# Swapping side chains on a minibinder for elongation factor P

The target is bacterial elongation factor P: MLSAGDFRNGLTFDMDGNVFSIVEFQHVKPGKGAAFVRTKLKNVITGAVVEKTFNPTDKFPTAYIERKDMQYLYNDGDIYYLMDKESFEQLPINASDVGDSFKFVKENMDVKVLSYKGKVFGIEPPTFVELEITETEPGLKGDTATNVTKPAKLETGTEIRVPLFINEGDRIRVDTRTGEYMERA

The starting minibinder is: KLEKILKLINTLIHIYIVFVRRMIKLVRKAKGLDEKGKKKVRRKMRREVRSFIRQAKQLIQKIRKLLKQ

Co-folded model of the target and the binder:
């Protein structure tokens, strides 16, 4: 059980069957009235951010998110199919359950499937991935070295910003945590 | 052990069926396009072929390893 008086950024807890991550918290002790904890919470499953106030004595179960190693096989319409790396059982995942979690994930990549109480809510991709550029325009070079970038579409369909020297067909390394171009692969 | 091999074979069959369906859709799509559009479809087809071959090779390697145990 986690007490609101012990909240720290990054902790996760169960409230009404949802998993919340603490983004910000503030202990408030007014001159008159009871102390309270003002928070900014992120619903881990939906991505929604809410503000909520608690008594410091309010208690909640700590939420333990399950992370399972699997391999992405293919998608078939609105369903992603993954394979357990030990049992080789296939796991169907509805796209509606995981949002845009696959935006940097192509077939055959290893991922971690995120679930809570048996419900899949997301996919953790590899931290760095190599992906091919499928669409981009020729760049315009400036007179000096700058951080000038242009949009480019990855083979996964996702758009990111890349340096001007990147061309259609190039393979690049992407940091999946930030969505940023790192280097030519 | 035998059950794992059968699951891998089943996965290979499913991947093949998906690959064939995608190739058929791409061929149909190309028929209605100009040369620029057809070039984009052929590039996508090559990516799909490379992906399928890579996946198939990895599944076959897993099957071979299990057969050696």
């Amino acid at each position: 059980m986690l007490s609101a008086g012990d909240f720290r950024n990054g902790l996760t807890f169960d409230m009404d069957g949802n998993v919340f991550s603490i983004v910000e918290f503030q202990h408030v002790k007014p001159g008159k009235g009871a102390a309270f904890v003002r928070t900014k919470l992120k619903n881990v499953i939906t991505g929604a951010v809410v503000e909520k106030t608690f008594n410091p004595t309010d208690k909640f179960p700590t939420a333990y998110i399950e992370r399972k190693d699997m391999q992405y096989l293919y998608n078939d319409g609105d369903i992603y199919y993954l394979m357990d790396k030990e049992s080789f059982e296939q796991l169907p995942i509805n796209a509606s359950d995981v949002g845009d979690s696959f935006k940097f994930v192509k077939e055959n990549m290893d991922v971690k499937v995120l679930s809570y109480k048996g419900k899949v809510f997301g996919i953790e991709p590899p931290t760095f991935v190599e992906l091919e550029i499928t669409e981009t325009e020729p760049g315009l070079k400036g007179d000096t070295a700058t951080n000038v970038t242009k949009p480019a579409k990855l083979e996964t369909g996702t758009e990111i910003r890349v340096p001007l020297f990147i061309n259609e067909g190039d393979r690049i390394r992407v940091d999946t945590r930030t969505g940023e171009y790192m280097e030519r692969a | 052990k035998l059950e794992k091999i059968l699951k891998l074979i089943n996965t290979l069959i499913h991947i093949y069926i998906v690959f064939v369906r995608r190739m058929i859709k791409l061929v149909r799509k190309a028929k209605g396009l100009d040369e620029k559009g057809k070039k984009k479809v052929r590039r996508k087809m090559r990516r799909e072929v490379r992906s399928f071959i890579r996946q198939a090779k990895q599944l076959i390697q897993k099957i071979r390893k299990l057969l050696k145990q």

All structures and binding effects here are computed predictions, not measurements.

## 1. Arg22Lys

In the binder's first helix, Arg22 forms a salt bridge with the target's Glu107 and hydrogen-bonds to the backbone of Asn75. Does Arg22Lys bind more tightly or more loosely than the parent, the best design so far?

More loosely, the prediction says. Lysine keeps the salt bridge but drops the backbone bond, and binder Arg50 loses its bridge to target Glu132. Arginine's broad tip probably serves both partners more easily.

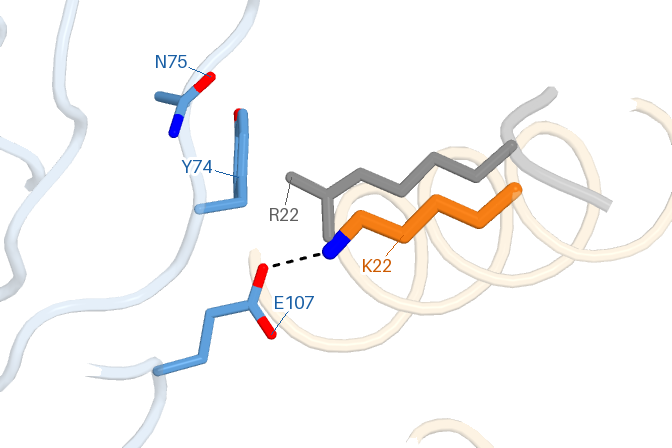
Arg22Lys near the target's Tyr74, Asn75 and Glu107, with the old side chain gray, the new one orange and target residues blue. Here and below, any dashes link polar atoms that lie close in one sampled model; the text counts only contacts that most of the models share.

## 2. Arg22Asn

Weaker or stronger: the binder with Arg22Asn, which puts a short, neutral amide in place of that link to Asn75 and Glu107?

Weaker, as modelled. The binder sits differently, and Asn22 only grazes the target's Glu107 and Asn108. It likely lacks both the reach and the charge this spot calls for.

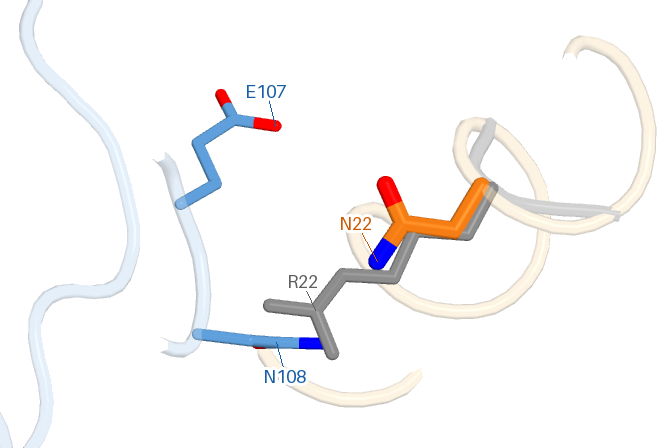
Arg22Asn near target Glu107 and Asn108, with the old binder overlaid on the new pose.

## 3. Ile15Leu

The binder's Ile15 rests against the target's Tyr74. Is Ile15Leu worth making?

Not for binding; little change is expected. Leucine keeps Tyr74 and also reaches Leu73, but either hydrophobic shape seems to serve. The parent stays.

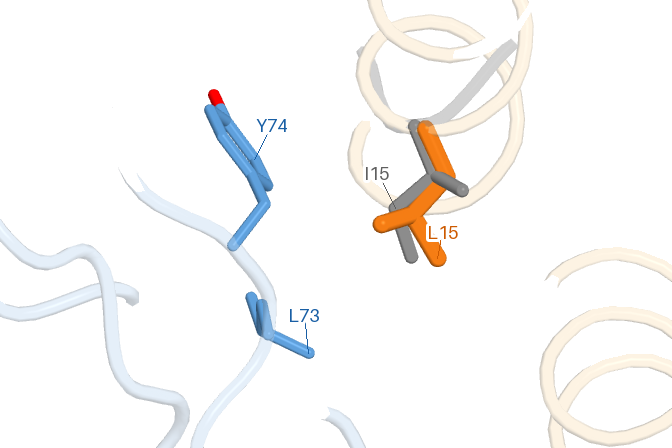
Ile15Leu beside target Leu73 and Tyr74.

## 4. Thr11His + Val18Leu

On the first helix, Thr11 touches the target's Leu73 and hydrogen-bonds to Gln90, while Val18 leans on Tyr74. Does Thr11His + Val18Leu tighten or loosen the grip?

It is predicted to loosen it greatly. His11 keeps the old partners and adds Met83 and a bond to Phe88's backbone, and Leu18 still meets Tyr74. But the second helix's contacts shift, with binder Gln55 losing its bond to Leu73's backbone. The added bulk may disturb the fit, though neither swap can be blamed individually.

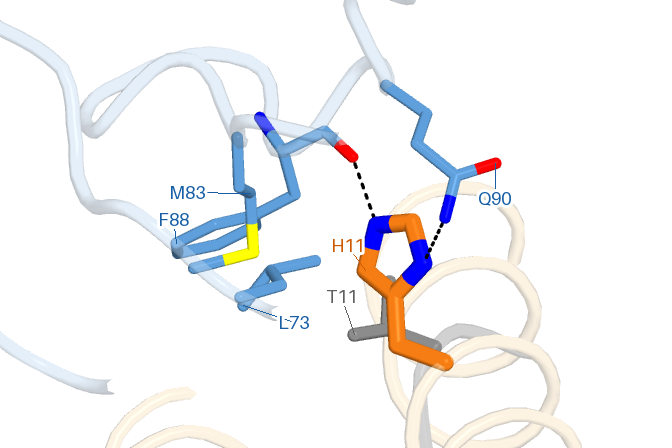
Thr11His among target Leu73, Met83, Phe88 and Gln90.

## 5. Leu8Glu + Lys40Ala

Binder Leu8 nestles against the target's Met83 and Phe88, and Lys40, on the second helix, just brushes Glu135. Weaker or stronger with Leu8Glu + Lys40Ala?

Far weaker, by prediction, and the binder can no longer be placed reliably. A charge pressed into a hydrophobic patch is the likely culprit, but removing the lysine could contribute.

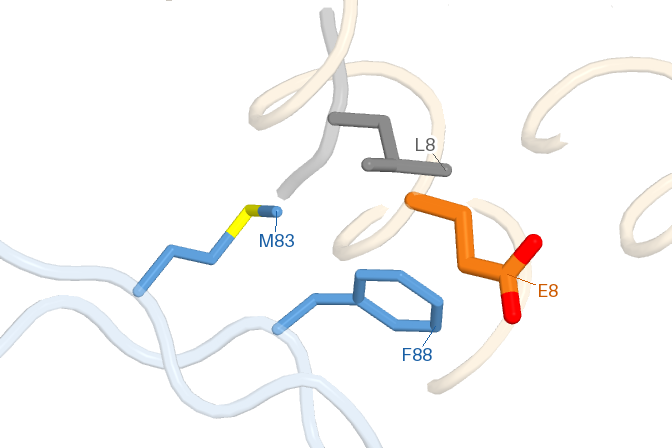
Leu8Glu with target Met83 and Phe88.

## 6. Gln55Glu + Leu66Gly

On the second helix, Gln55 hydrogen-bonds to the backbone of target Leu73 and touches Asn108, while Leu66 skims Phe88. Worth trying Gln55Glu + Leu66Gly?

Probably not; binding is predicted to fall sharply. The pose changes, Glu55 bonds to the target's Gln71 instead, and Gly66 makes no lasting contact. Negative charge may suit this acidic surface poorly, and glycine may loosen the helix.

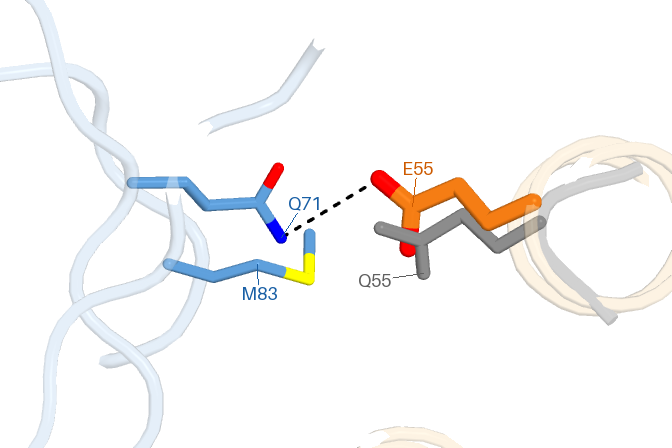
Gln55Glu near target Gln71 and Met83, with the old binder overlaid on the new pose.

## 7. Lys40Arg + Gln55Leu

The binder's Lys40 hardly reaches Glu135, and its Gln55 meets Leu73 and Asn108. Does Lys40Arg + Gln55Leu bind more tightly or more loosely?

More tightly, according to the prediction, so this mutant becomes the parent. Arg40 lies against the target's Glu135 and forms a salt bridge with Glu168. Leu55 trades the backbone bond for snug contact with Leu73 and stays beside Asn108, while binder Leu8 slips off Met83. Better charge pairing and hydrophobic burial could both help.

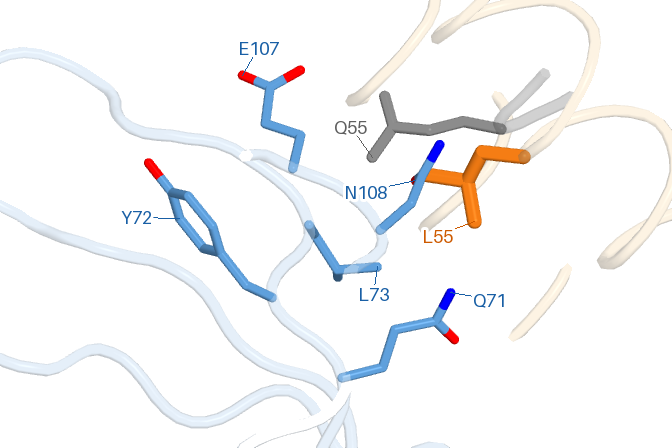
Gln55Leu among target Gln71, Tyr72, Leu73, Glu107 and Asn108.

## 8. Lys7Asn

Binder Lys7 lies along the target's Phe88 and Glu89, forming a salt bridge with the latter. Weaker or stronger with Lys7Asn?

Neither; predicted binding is about level, and the parent stays. Asparagine still touches both residues and hydrogen-bonds to the backbone of Ser87, perhaps offsetting the lost bridge.

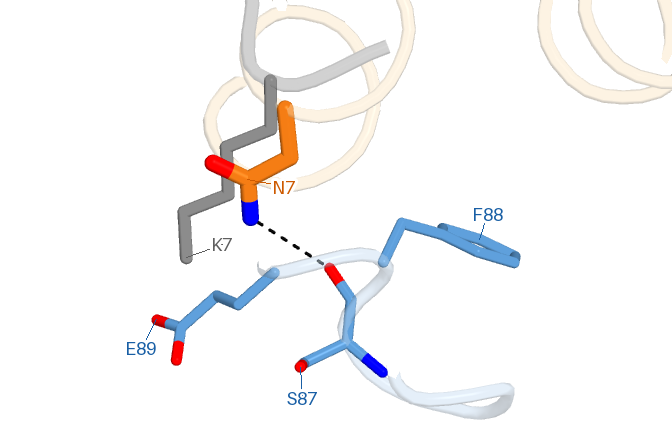
Lys7Asn beside target Ser87, Phe88 and Glu89.

## 9. Val18Ile + Arg43Gln

Binder Val18 touches Tyr74, while Arg43 bridges to the target's Glu132 and Glu168 and rests against Gly169. Does Val18Ile + Arg43Gln pay off?

Probably not; a drop in binding is expected. Ile18 keeps Tyr74, but Gln43 merely brushes Glu168. The lost salt bridges are the likelier cause, though the swaps were not tested apart.

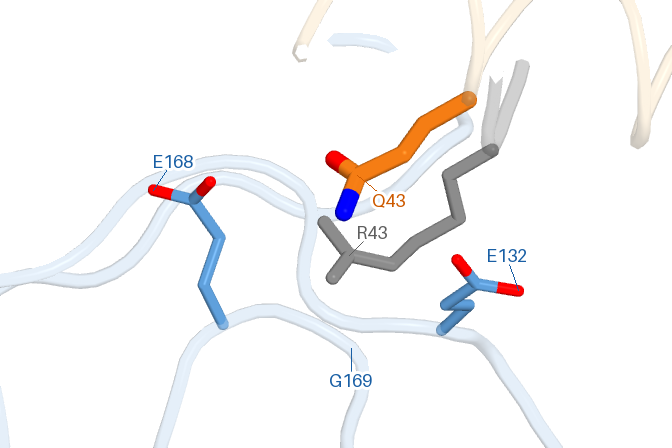
Arg43Gln near target Glu132, Glu168 and Gly169.

## 10. Arg40Leu + Leu59Ala

The parent's Arg40 engages Glu135 and Glu168, and its Leu59 covers the target's Met83. Is the hold tighter or looser with Arg40Leu + Leu59Ala?

Looser, as computed. Neither new side chain keeps a stable contact. Binder Leu8 and Thr11 now touch Met83, but apparently cannot make up for the missing salt bridge and the smaller side chain at 59.

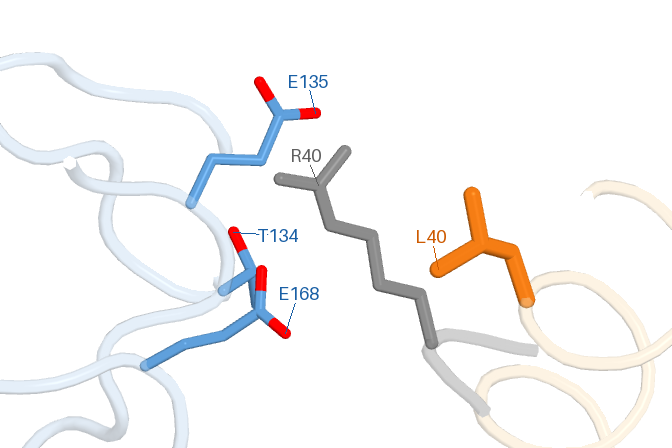
Arg40Leu near target Thr134, Glu135 and Glu168.

## 11. Arg40Tyr

Weaker or stronger with Arg40Tyr alone, which offers an aromatic ring where arginine meets the target's Glu135 and Glu168?

Weaker, the prediction says. Tyrosine only grazes Glu135, and the bridge to Glu168 is gone. This single swap suggests that arginine's charge matters here and bulk is no substitute.

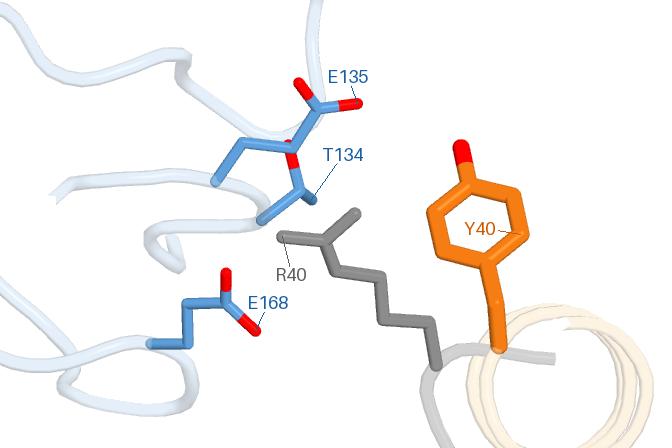
Arg40Tyr near target Thr134, Glu135 and Glu168.

## 12. Arg47Tyr + Leu66Phe

In the parent, Arg47 forms salt bridges with the target's Glu132 and Glu155, and Leu66 lightly touches Phe88. Is Arg47Tyr + Leu66Phe worthwhile?

Probably not; predicted binding falls steeply. Phe66 does settle against Phe88, but Tyr47 makes only glancing contact with the target's Lys106, Glu107 and Glu155. Losing the bridges plausibly outweighs any aromatic gain.

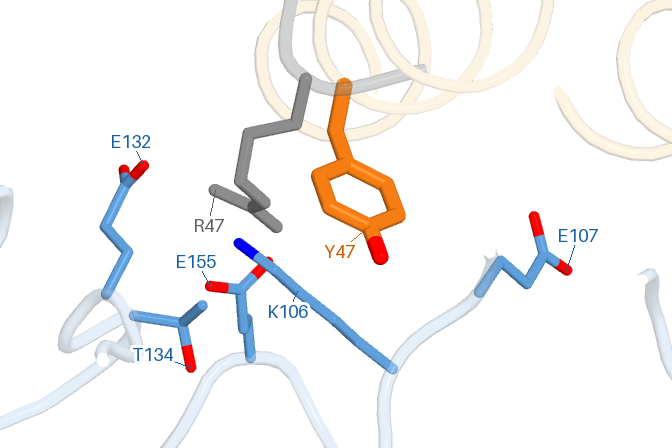
Arg47Tyr among target Lys106, Glu107, Glu132, Thr134 and Glu155.

## 13. Arg54Glu

Binder Arg54 sits at the interface's edge, scarcely touching the target's Asn108. Does reversing its charge with Arg54Glu give tighter or looser binding?

Tighter, as modelled, and this mutant is the new parent. Glu54 hardly touches Asn108 either, so its direct contacts don't explain the gain. Elsewhere, binder Arg43 moves against Glu168, and Lys4 regains a bond to Glu86's backbone, though that bond also returns in several losing mutants. Arg54 lay near the target's Lys106 in the starting design, so relief of repulsion is one possibility.

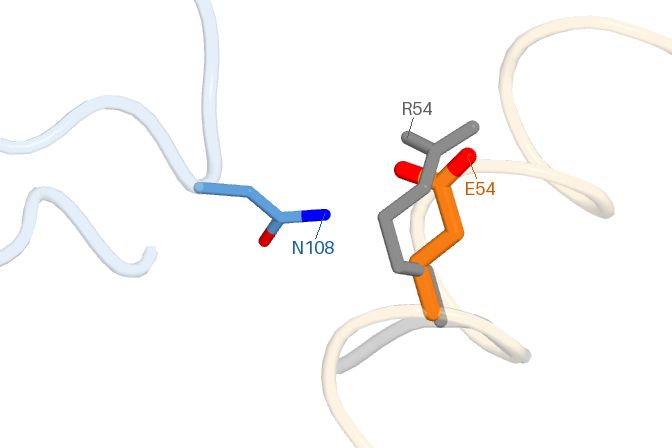
Arg54Glu beside target Asn108.

## 14. Lys7Asn

With Glu54 in place, binder Lys7 still touches Phe88 and bridges to Glu89. Weaker or stronger with Lys7Asn on this parent?

Neither; it is expected to bind about as well, and is not kept. Asn7 again exchanges the salt bridge for a bond to Ser87's backbone. The Lys4 bond and Arg43's close fit against Glu168 both lapse, suggesting that neither is decisive.

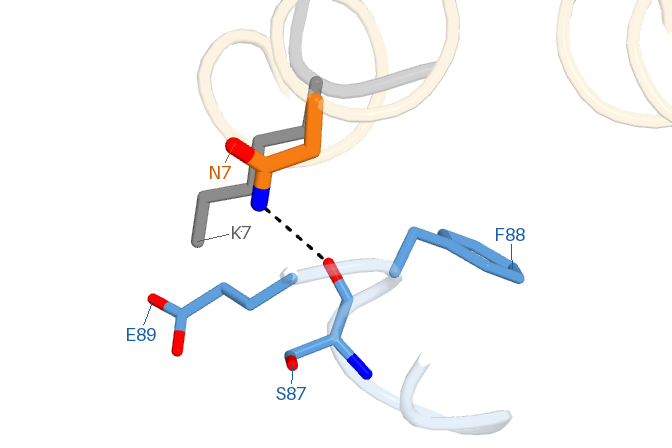
Lys7Asn on the Glu54 parent, beside target Ser87, Phe88 and Glu89.

## 15. Ser51Tyr + Leu59Glu

Binder Ser51 hydrogen-bonds to the target's Asn108 through both side chain and backbone, and Leu59 rests on Met83. Is Ser51Tyr + Leu59Glu a good trade?

Probably not; a large loss of binding is predicted. Tyr51 bonds to the target's Glu155 and Glu59 to Gln71, abandoning the old partners. Tyrosine may be too big for serine's place, and glutamate is a poor match for methionine. Either could drive the loss.

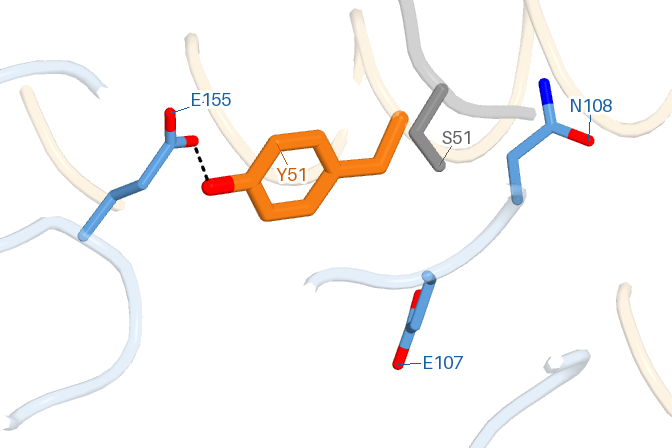
Ser51Tyr near target Glu107, Asn108 and Glu155.

## 16. Arg47His

The parent's Arg47 spans the target's Glu132 and Glu155. Does Arg47His bind more tightly or more loosely?

More loosely, by prediction. Histidine, shorter and mostly uncharged, makes just faint contact with Glu132 and forms neither bridge. As with tyrosine, a ring seems unable to replace a long, positive side chain.

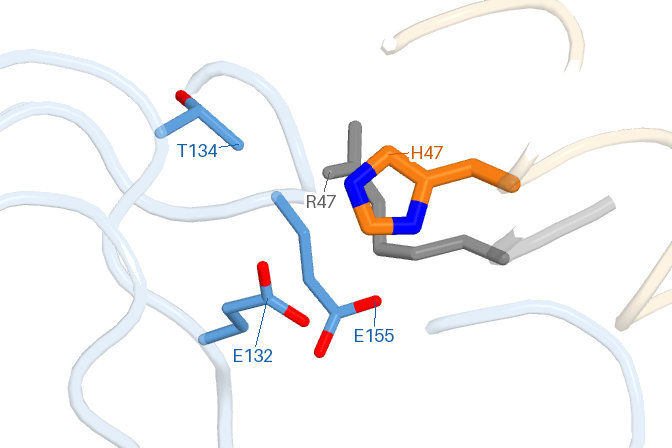
Arg47His near target Glu132, Thr134 and Glu155.

## 17. Glu3Gln

Near the binder's N-terminus, Glu3 has no consistent partner on the target. Weaker or stronger with Glu3Gln?

Neither; computed binding hardly moves, and the parent stays. Glutamine also remains clear of the target, which probably explains why.

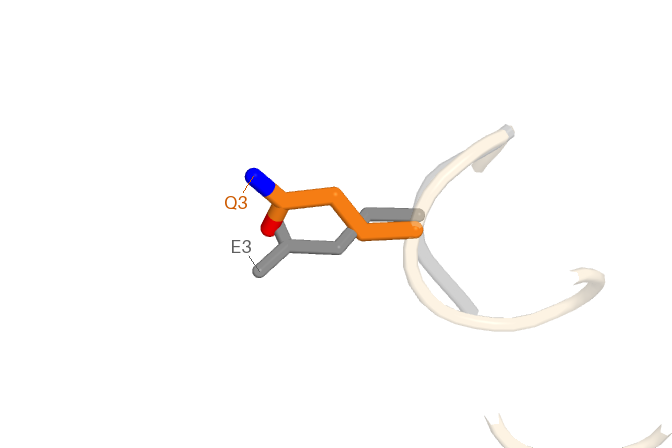
Glu3Gln, with no target residue close enough to draw.

## What the target wants

The best design carries Lys40Arg + Arg54Glu + Gln55Leu and is predicted to bind far better than the start, with a confidently modelled interface.

Its sequence is: KLEKILKLINTLIHIYIVFVRRMIKLVRKAKGLDEKGKKRVRRKMRREVRSFIELAKQLIQKIRKLLKQ

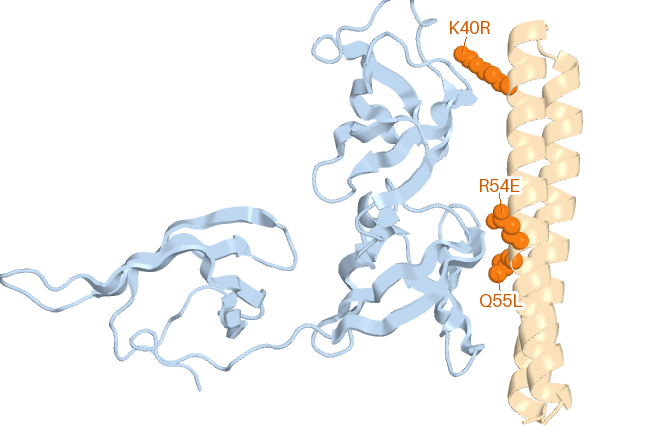
The final complex, with the target pale blue, the binder pale orange and side chains changed from the start shown as orange spheres.

The predictions favor arginines facing the target's acidic residues. Binder Arg22 reaches Glu107 and Asn75's backbone, while Arg40, Arg43 and Arg47 cover Glu132, Glu135, Glu155 and Glu168. Single swaps support arginine at 22, 40 and 47; the evidence at 43 comes from a double mutant. Positive charge is not preferred everywhere, since glutamate does better at 54.

They also favor hydrophobic side chains over the target's Leu73, Tyr74, Met83 and Phe88, supplied by binder Leu8, Ile15, Val18, Leu55 and Leu59. Around these, binder Thr11 and His14 hydrogen-bond to Gln90, Ser51 to Asn108, and Gln58 to Gln71. Positions 3, 7 and 15 tolerate the swaps tried.

The predictions argue against replacing the bridging arginines with shorter or uncharged residues. Glutamate at 8, 55 or 59 and large rings at 11 or 51 also look risky, although each was seen only alongside another swap.